Mutating a minibinder against a cyclic nucleotide-binding domain protein

The target is a cyclic nucleotide-binding domain-containing protein from Actinomycetota, and the binder is a 74-residue minibinder.

Target sequence: MAERSEVERLAGVELFTGLTRKELRVIAGLAKALSFPEGAVVAEEGTPGGRFFLILDGEAKVTVGNRTRRVLRAGDYFGEISLIDGQPRSATIVAATPLRTLALAEWNFRSALLTNPGIARKLLVELCRRLRSAESSVTA

Starting binder sequence: SSPLLQMAERLLRFHERFGMTDPEAWRFAIDKARELASVANHGGPAEQRAFVARLRRDLDAAERYFERKQRAAQ

Modelled complex:
């Protein structure tokens, strides 16, 4: 059974905009709590099988080519695009402190889509929204 | 609107019409949505145009197939 704080944190993820609480519990139920010691590589650039990570506690660094691009803290997330397109991410994530995460593999997310047509519909709505937003940015 | 956006909107309507109740249509919609997202995120203009042409053909065929399937199930 997913914890309430995990469902609340998932509700803040842009990709999951519009999901009901019941639908968020489905997503949370497919995710796994993963912990990493300081310095551990959480996700490596180019690795097959994209994963989404939501930071529950601690800090992580997003690096590309040995340069830190971003620091992630509790409530932040990485890899949501991999859930959408099924492709690996182009960045490496390293635990900057002891790190607790909620992790969701793209194939588990695909499983949720294949068993919940309402979630699938909302993914399509979000895809349209993102494309519409990108079109406005280009034409403006 | 862009051809990719037009296809995404058409795929959404397809899912609403067929995918909410038919697992075969549902799988088609998911698979095409993920391909569309990948092409949108990583594909250049030529790849996007080729994908749009292919998706249009696939959706035309899928709509005909699922329309017949729905009528046969009445």
């Amino acid at each position: 059974m997913a914890e309430r704080s995990e469902v609340e944190r998932l509700a803040g993820v842009e990709l999951f905009t519009g999901l009901t609480r019941k639908e968020l519990r489905v997503i949370a139920g497919l995710a796994k709590a993963l912990s990493f010691p300081e310095g551990a590589v959480v996700a490596e650039e180019g690795t097959p099988g994209g994963r989404f990570f939501l930071i529950l506690d601690g800090e992580a660094k997003v690096t590309v080519g040995n340069r830190t691009r971003r620091v992630l803290r509790a409530g932040d997330y990485f890899g949501e695009i991999s859930l959408i397109d099924g492709q690996p991410r182009s960045a490496t994530i390293v635990a900057a402190t002891p790190l607790r995460t909620l992790a969701l593999a793209e194939w588990n997310f695909r499983s949720a889509l294949l068993t919940n047509p309402g979630i699938a519909r909302k993914l399509l709505v979000e895809l349209c929204r993102r494309l519409r937003s990108a079109e406005s940015s280009v034409t403006a | 609107s862009s051809p990719l956006l037009q296809m995404a909107e058409r795929l959404l309507r397809f899912h609403e019409r067929f995918g909410m109740t038919d697992p075969e249509a549902w799988r088609f919609a998911i698979d095409k949505a993920r391909e569309l997202a990948s092409v949108a995120n990583h594909g250049g203009p030529a790849e996007q145009r080729a994908f749009v042409a292919r998706l249009r053909r696939d959706l035309d065929a899928a709509e005909r197939y699922f329309e017949r399937k729905q009528r046969a199930a009445q």

Structures and outcomes alike are computed, not measured, so read every effect on binding as a prediction taken from models.

The first step put S1M + S38A into the starting design, which was the incumbent. The pair is predicted to be neutral, and the incumbent stayed. Binder residue 1 lies in the loop before helix 1, at the edge of the target's E135, and methionine reached no further than serine had. Residue 38, on helix 2, sits by the target's D85 and Q87. Alanine rested against Q87, where serine had made only slight contact. Two small changes at the rim probably left little to gain or lose.

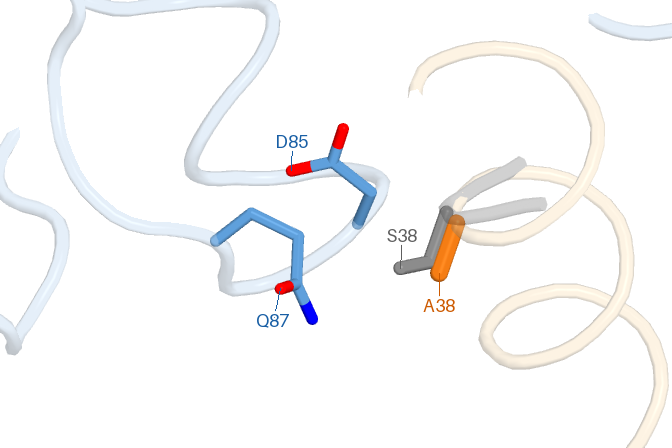
S38A beside the target's D85 and Q87, with the old side chain in gray, the new one in orange and the target's residues in blue. The close-ups each come from a single predicted structure, whose polar contacts are dashed; only those that persist from model to model count as bonds in the text.

Step two tried M20V + S38H on the same incumbent. Together they are predicted to be deleterious, so neither was kept. M20, on helix 1, had packed against the target's P117 and R121, while V20 only grazed P117. H38 did make contact with Q87. Valine is shorter than methionine, and the lost reach may explain the drop, though the histidine can't be ruled out as a contributor.

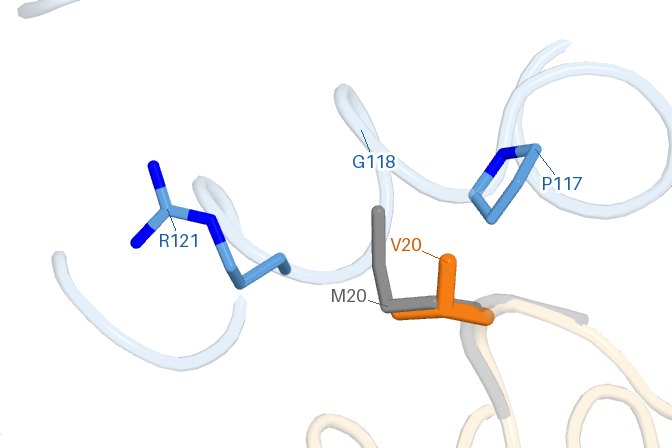
M20V near the target's P117, G118 and R121.

In step three, E16Y was paired with S38I. The model predicted a strongly deleterious effect, and the incumbent stood. E16, on helix 1, had formed a salt bridge with the target's R121. Y16 still packed on R121 but has no charge to pair with it. I38 settled against D85. The damage spread further: the binder's W26 and R34 lost their hydrogen bonds to the backbone of the target's L113 and L83, and A37 lost its contact with D85. With so much changing at once, the contacts don't show which mutation did the harm.

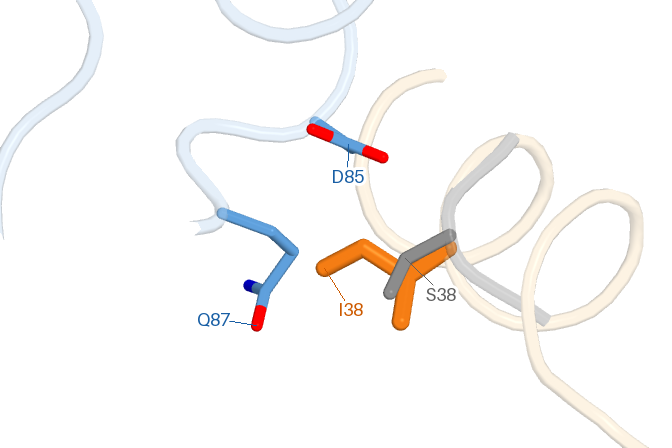
S38I beside the target's D85 and Q87.

Step four combined G19V with A33Y, a pair predicted to be deleterious and not carried forward. Position 19, on helix 1, stayed at the fringe of P117 with either residue. On helix 2, A33 had packed on the target's L124, and Y33 covered both A120 and L124. Yet L12 lost its contact with C128, and H15 lost its contact with L124. A likely reading is that the bulky tyrosine pushed neighboring contacts out of place, so its own added contact was no net gain.

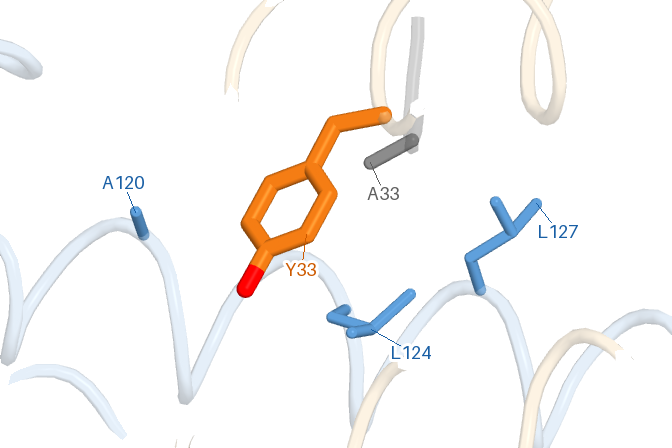
A33Y against the target's A120, L124 and L127.

G19E + L36Y made up step five. This combination is predicted to be strongly deleterious, and the incumbent was unchanged. L36, on helix 2, had packed on the target's L127. The model didn't settle on a reliable placement for the variant, so there are no new contacts to compare. Tyrosine is larger and more polar than leucine, which may suit a site facing L127 poorly, but the new charge at position 19 could also have contributed.

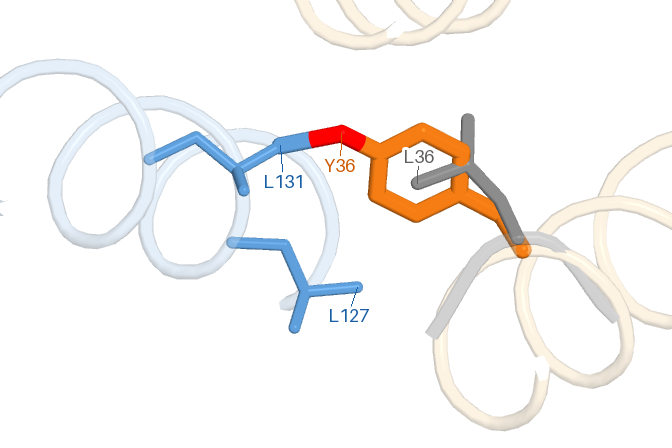
L36Y near the target's L127 and L131.

Step six introduced L11K + I30L, again predicted to be strongly deleterious and again set aside. L11, on helix 1, had packed on the target's L124. I30, on helix 2, had packed on L113, L114 and A120. Here too the modelled complex was too uncertain to read contacts from. Placing lysine's charge against a leucine is the more obvious liability, since I30L swaps one greasy side chain for another of the same size. That is an inference, as the two were not separated.

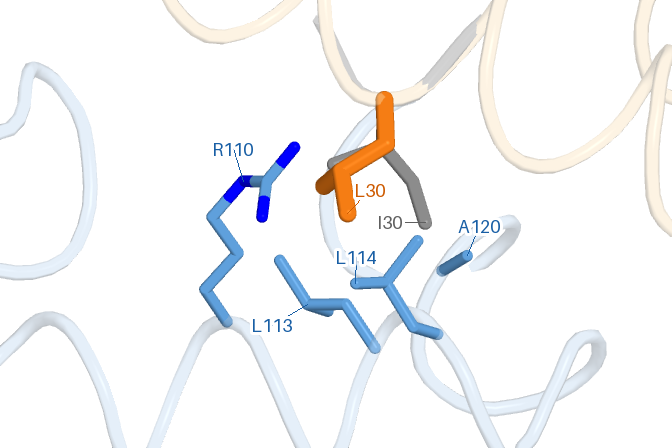
I30L, with the variant laid onto the earlier design's pose, near the target's R110, L113, L114 and A120.

For step seven, R34F and S38A went in together. The pair is predicted to be beneficial, and both became part of a new incumbent. R34, on helix 2, had hydrogen-bonded to the backbone of the target's L83 and paired with E106, but it also sat close to R110, another positive charge. F34 gave up those polar contacts and packed on I84, R110 and L113. A38 now touched D85. Removing a positive charge from beside R110 plausibly helped. S38A had looked neutral alongside S1M, which points toward R34F without proving it.

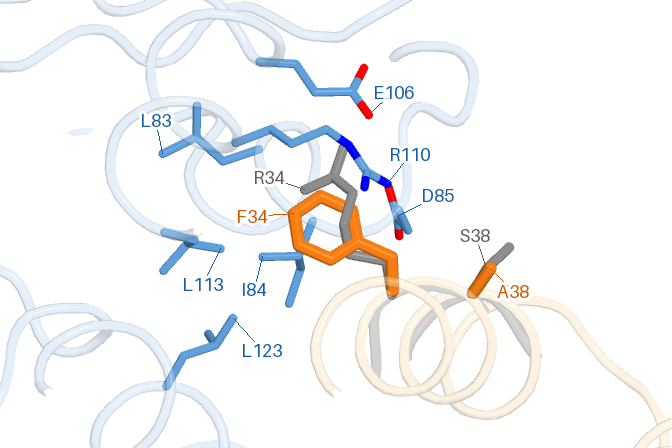
R34F and S38A, with the target's L83, I84, D85, E106, R110, L113 and L123.

Step eight changed that incumbent by W26R + A40K. The prediction was beneficial once more, and both mutations were carried forward. W26, on helix 2, had hydrogen-bonded to the backbone of the target's L113 and packed on L114, T115, N116 and P117. R26 bonded to the backbone of L114 instead and kept its packing on L114 and P117. Further along the helix, A40 had scarcely met L131, and the longer K40 packed on it. That extra reach may have helped, but the pair doesn't show how the gain was shared.

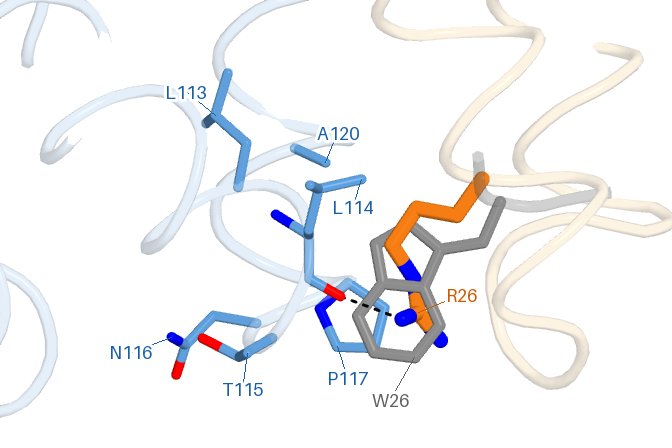
W26R near the target's L113, L114, T115, N116, P117 and A120.

Step nine tested R26Q + I30V on the new incumbent. They are predicted to be neutral and were not adopted. Q26 hydrogen-bonded to the backbone of both L113 and L114 and still packed on L114 and P117. V30 kept L113 and L114 but let go of A120. Glutamine is polar without being charged, so a positive charge at position 26 seems not to be essential.

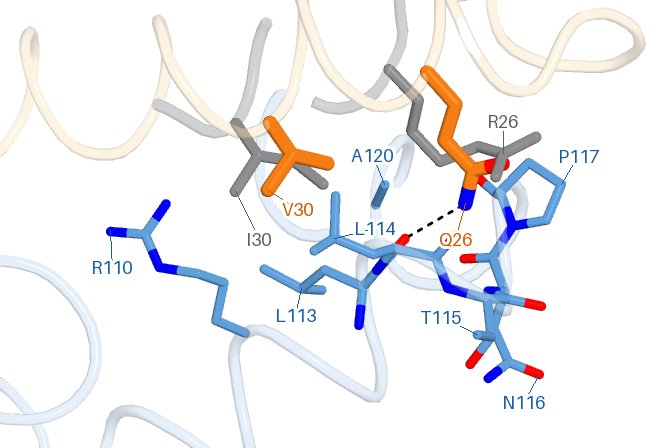
R26Q and I30V, with the target's R110, L113, L114, T115, N116, P117 and A120.

With step ten came L5M + A38L, and the predicted effect was neutral, leaving the incumbent in place. L5, near the start of helix 1, packed on the target's C128, L131, R132 and E135. M5 held all of these but C128. L38 shifted from D85 to Q87. Leucine and methionine are both hydrophobic and similar in size, which fits the small change.

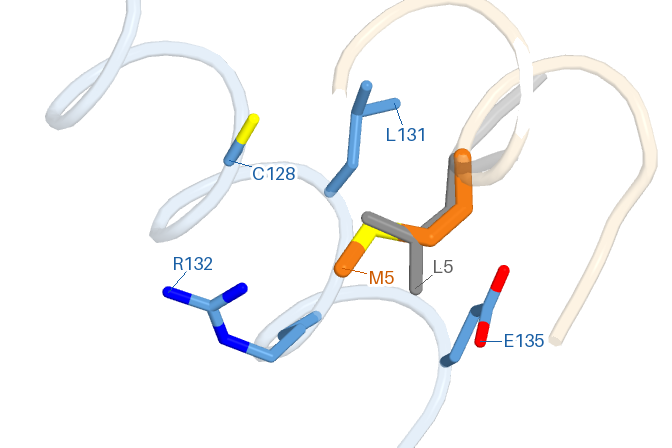
L5M against the target's C128, L131, R132 and E135.

Step eleven paired G19A with F34Y. It is predicted to be neutral, and the incumbent remained. A19 stayed at the margin of P117, as glycine had. Y34 gained a hydrogen bond to the backbone of the target's L83 and packed on L83, I84, D85, E106 and R110, but it no longer touched F109 or L113. Elsewhere, H15 lost its hydrogen bond to the backbone of P117. New polar contact may simply have offset what was lost.

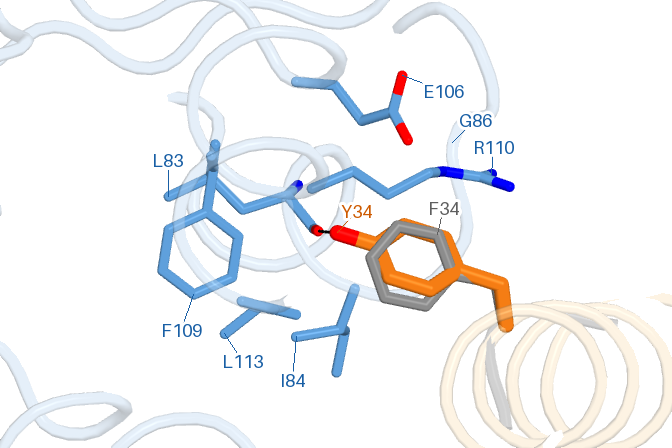
F34Y near the target's L83, I84, G86, E106, F109, R110 and L113.

A8L + E16K formed step twelve, also predicted to be neutral and not kept. L8, on helix 1, packed on the target's L127 and C128, where A8 had touched only L127. K16 still lay against R121, but the salt bridge was gone and two positive charges now faced each other. The larger hydrophobic contact at position 8 may have made up for that, though the pair can't confirm it.

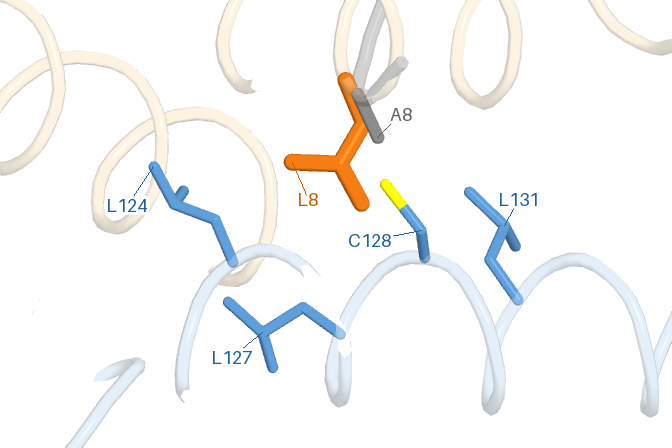
A8L against the target's L124, L127, C128 and L131.

In step thirteen the mutations were L11V + A38R. Their predicted effect was neutral, so the incumbent held. V11 packed on the target's L124, which L11 in this incumbent had only skimmed. R38 left D85 for Q87 and formed no salt bridge. Valine keeps position 11 hydrophobic, which probably explains why it was tolerated.

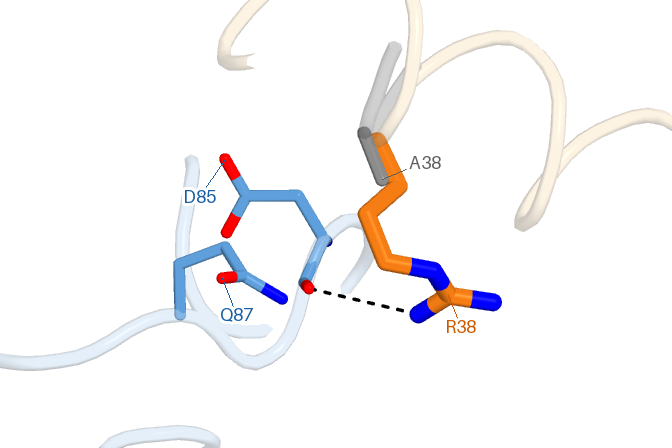
A38R beside the target's D85 and Q87.

Step fourteen brought in R26L + H42Q, likewise predicted to be neutral and not carried forward. L26 kept its packing on the target's L114 and P117 but lost the hydrogen bond to the backbone of L114. Q42, near the end of helix 2, still packed on Q87 but lost the hydrogen bond that H42 had made to D85. Hydrophobic packing at position 26 seems able to stand in for the polar contact.

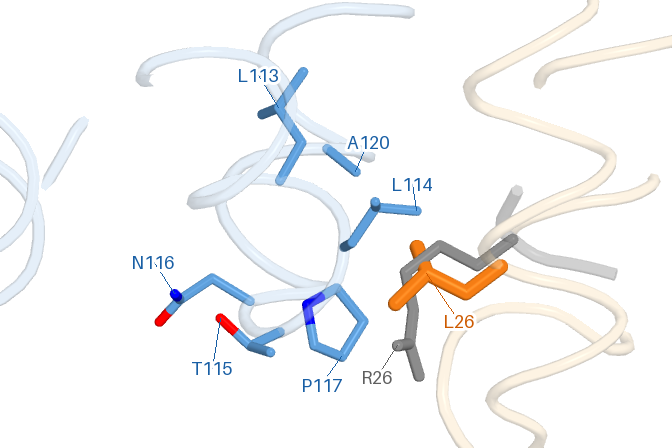
R26L near the target's L113, L114, T115, N116, P117 and A120.

Step fifteen joined M20R to F34Q. The pair is predicted to be neutral, and the incumbent stayed. R20 lost its packing on P117 and sat near the target's R121, like charge facing like. Q34 swapped the packing on I84, F109 and L113 for a hydrogen bond to E106. Glutamine, like phenylalanine, puts no positive charge beside R110, which may be why position 34 accepted it.

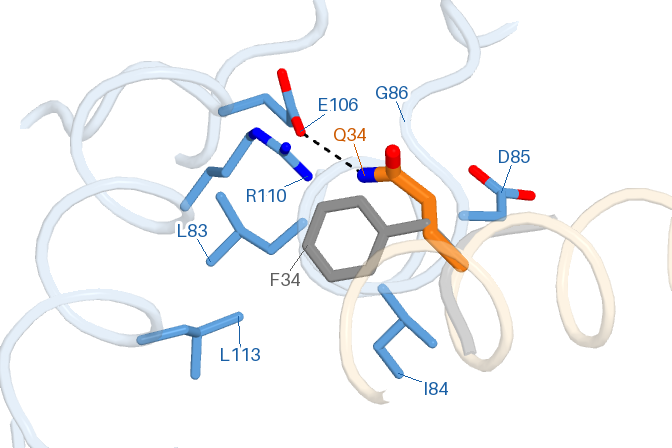
F34Q near the target's L83, I84, D85, G86, E106, R110 and L113.

Step sixteen set R26F + A37R on the incumbent. It is predicted to be strongly deleterious, and neither mutation was kept. On contacts alone this is surprising. F26 packed on L113, L114, T115, N116, P117 and A120, and R37 formed a salt bridge with the target's E80. But R37 also sat close to R130, and a large charged residue had replaced a small one on helix 2. That may be the cost, but the contacts don't settle it.

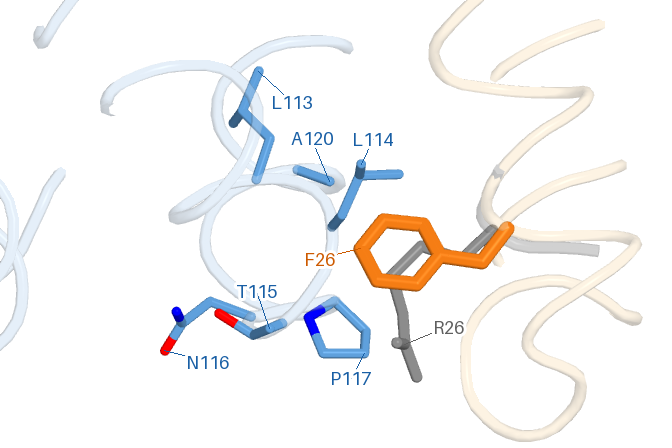
R26F near the target's L113, L114, T115, N116, P117 and A120.

The best design overall was therefore the incumbent from step eight, which carries R34F, S38A, W26R and A40K. It is predicted to be far better than the starting design.

Final binder sequence: SSPLLQMAERLLRFHERFGMTDPEARRFAIDKAFELAAVKNHGGPAEQRAFVARLRRDLDAAERYFERKQRAAQ

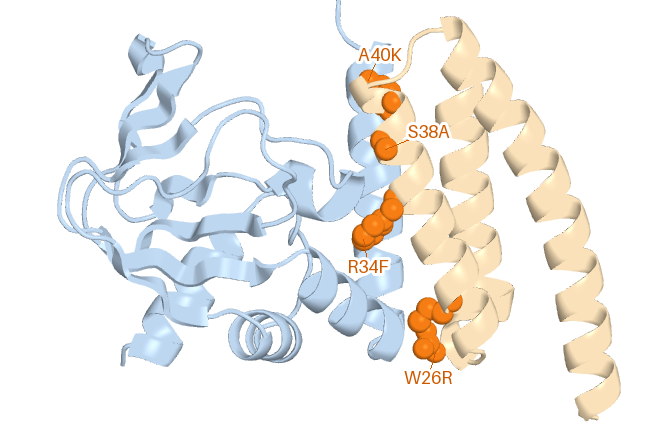
The whole final complex, with the target in pale blue, the binder in pale orange and the side chains that differ from the start as orange spheres.

What does this target want from a binder? The predictions favor two helices with a hydrophobic core. Positions 5, 11 and 30 should stay hydrophobic: methionine at 5 and valine at 11 or 30 were tolerated, while lysine at 11 appeared in a failing pair. L36 is best left alone, given how its one replacement fared.

Position 34 seems to prefer a side chain without positive charge, near the target's R110; phenylalanine, tyrosine and glutamine came out alike. Position 26 took arginine, glutamine or leucine, but phenylalanine came with a steep loss, in company with A37R. Lysine at 40 is worth keeping for its contact with L131.

Position 38 is permissive, with alanine a safe choice. Keep 33 and 37 small, since larger residues there appeared only in losing pairs. The evidence at 16 and 20 is mixed, because some replacements failed and others were neutral in a different background. E9 and D31, which form salt bridges with the target's R132 and R110, were never varied. Keeping them is sensible, but untested. Above all, more contacts did not reliably mean a better prediction.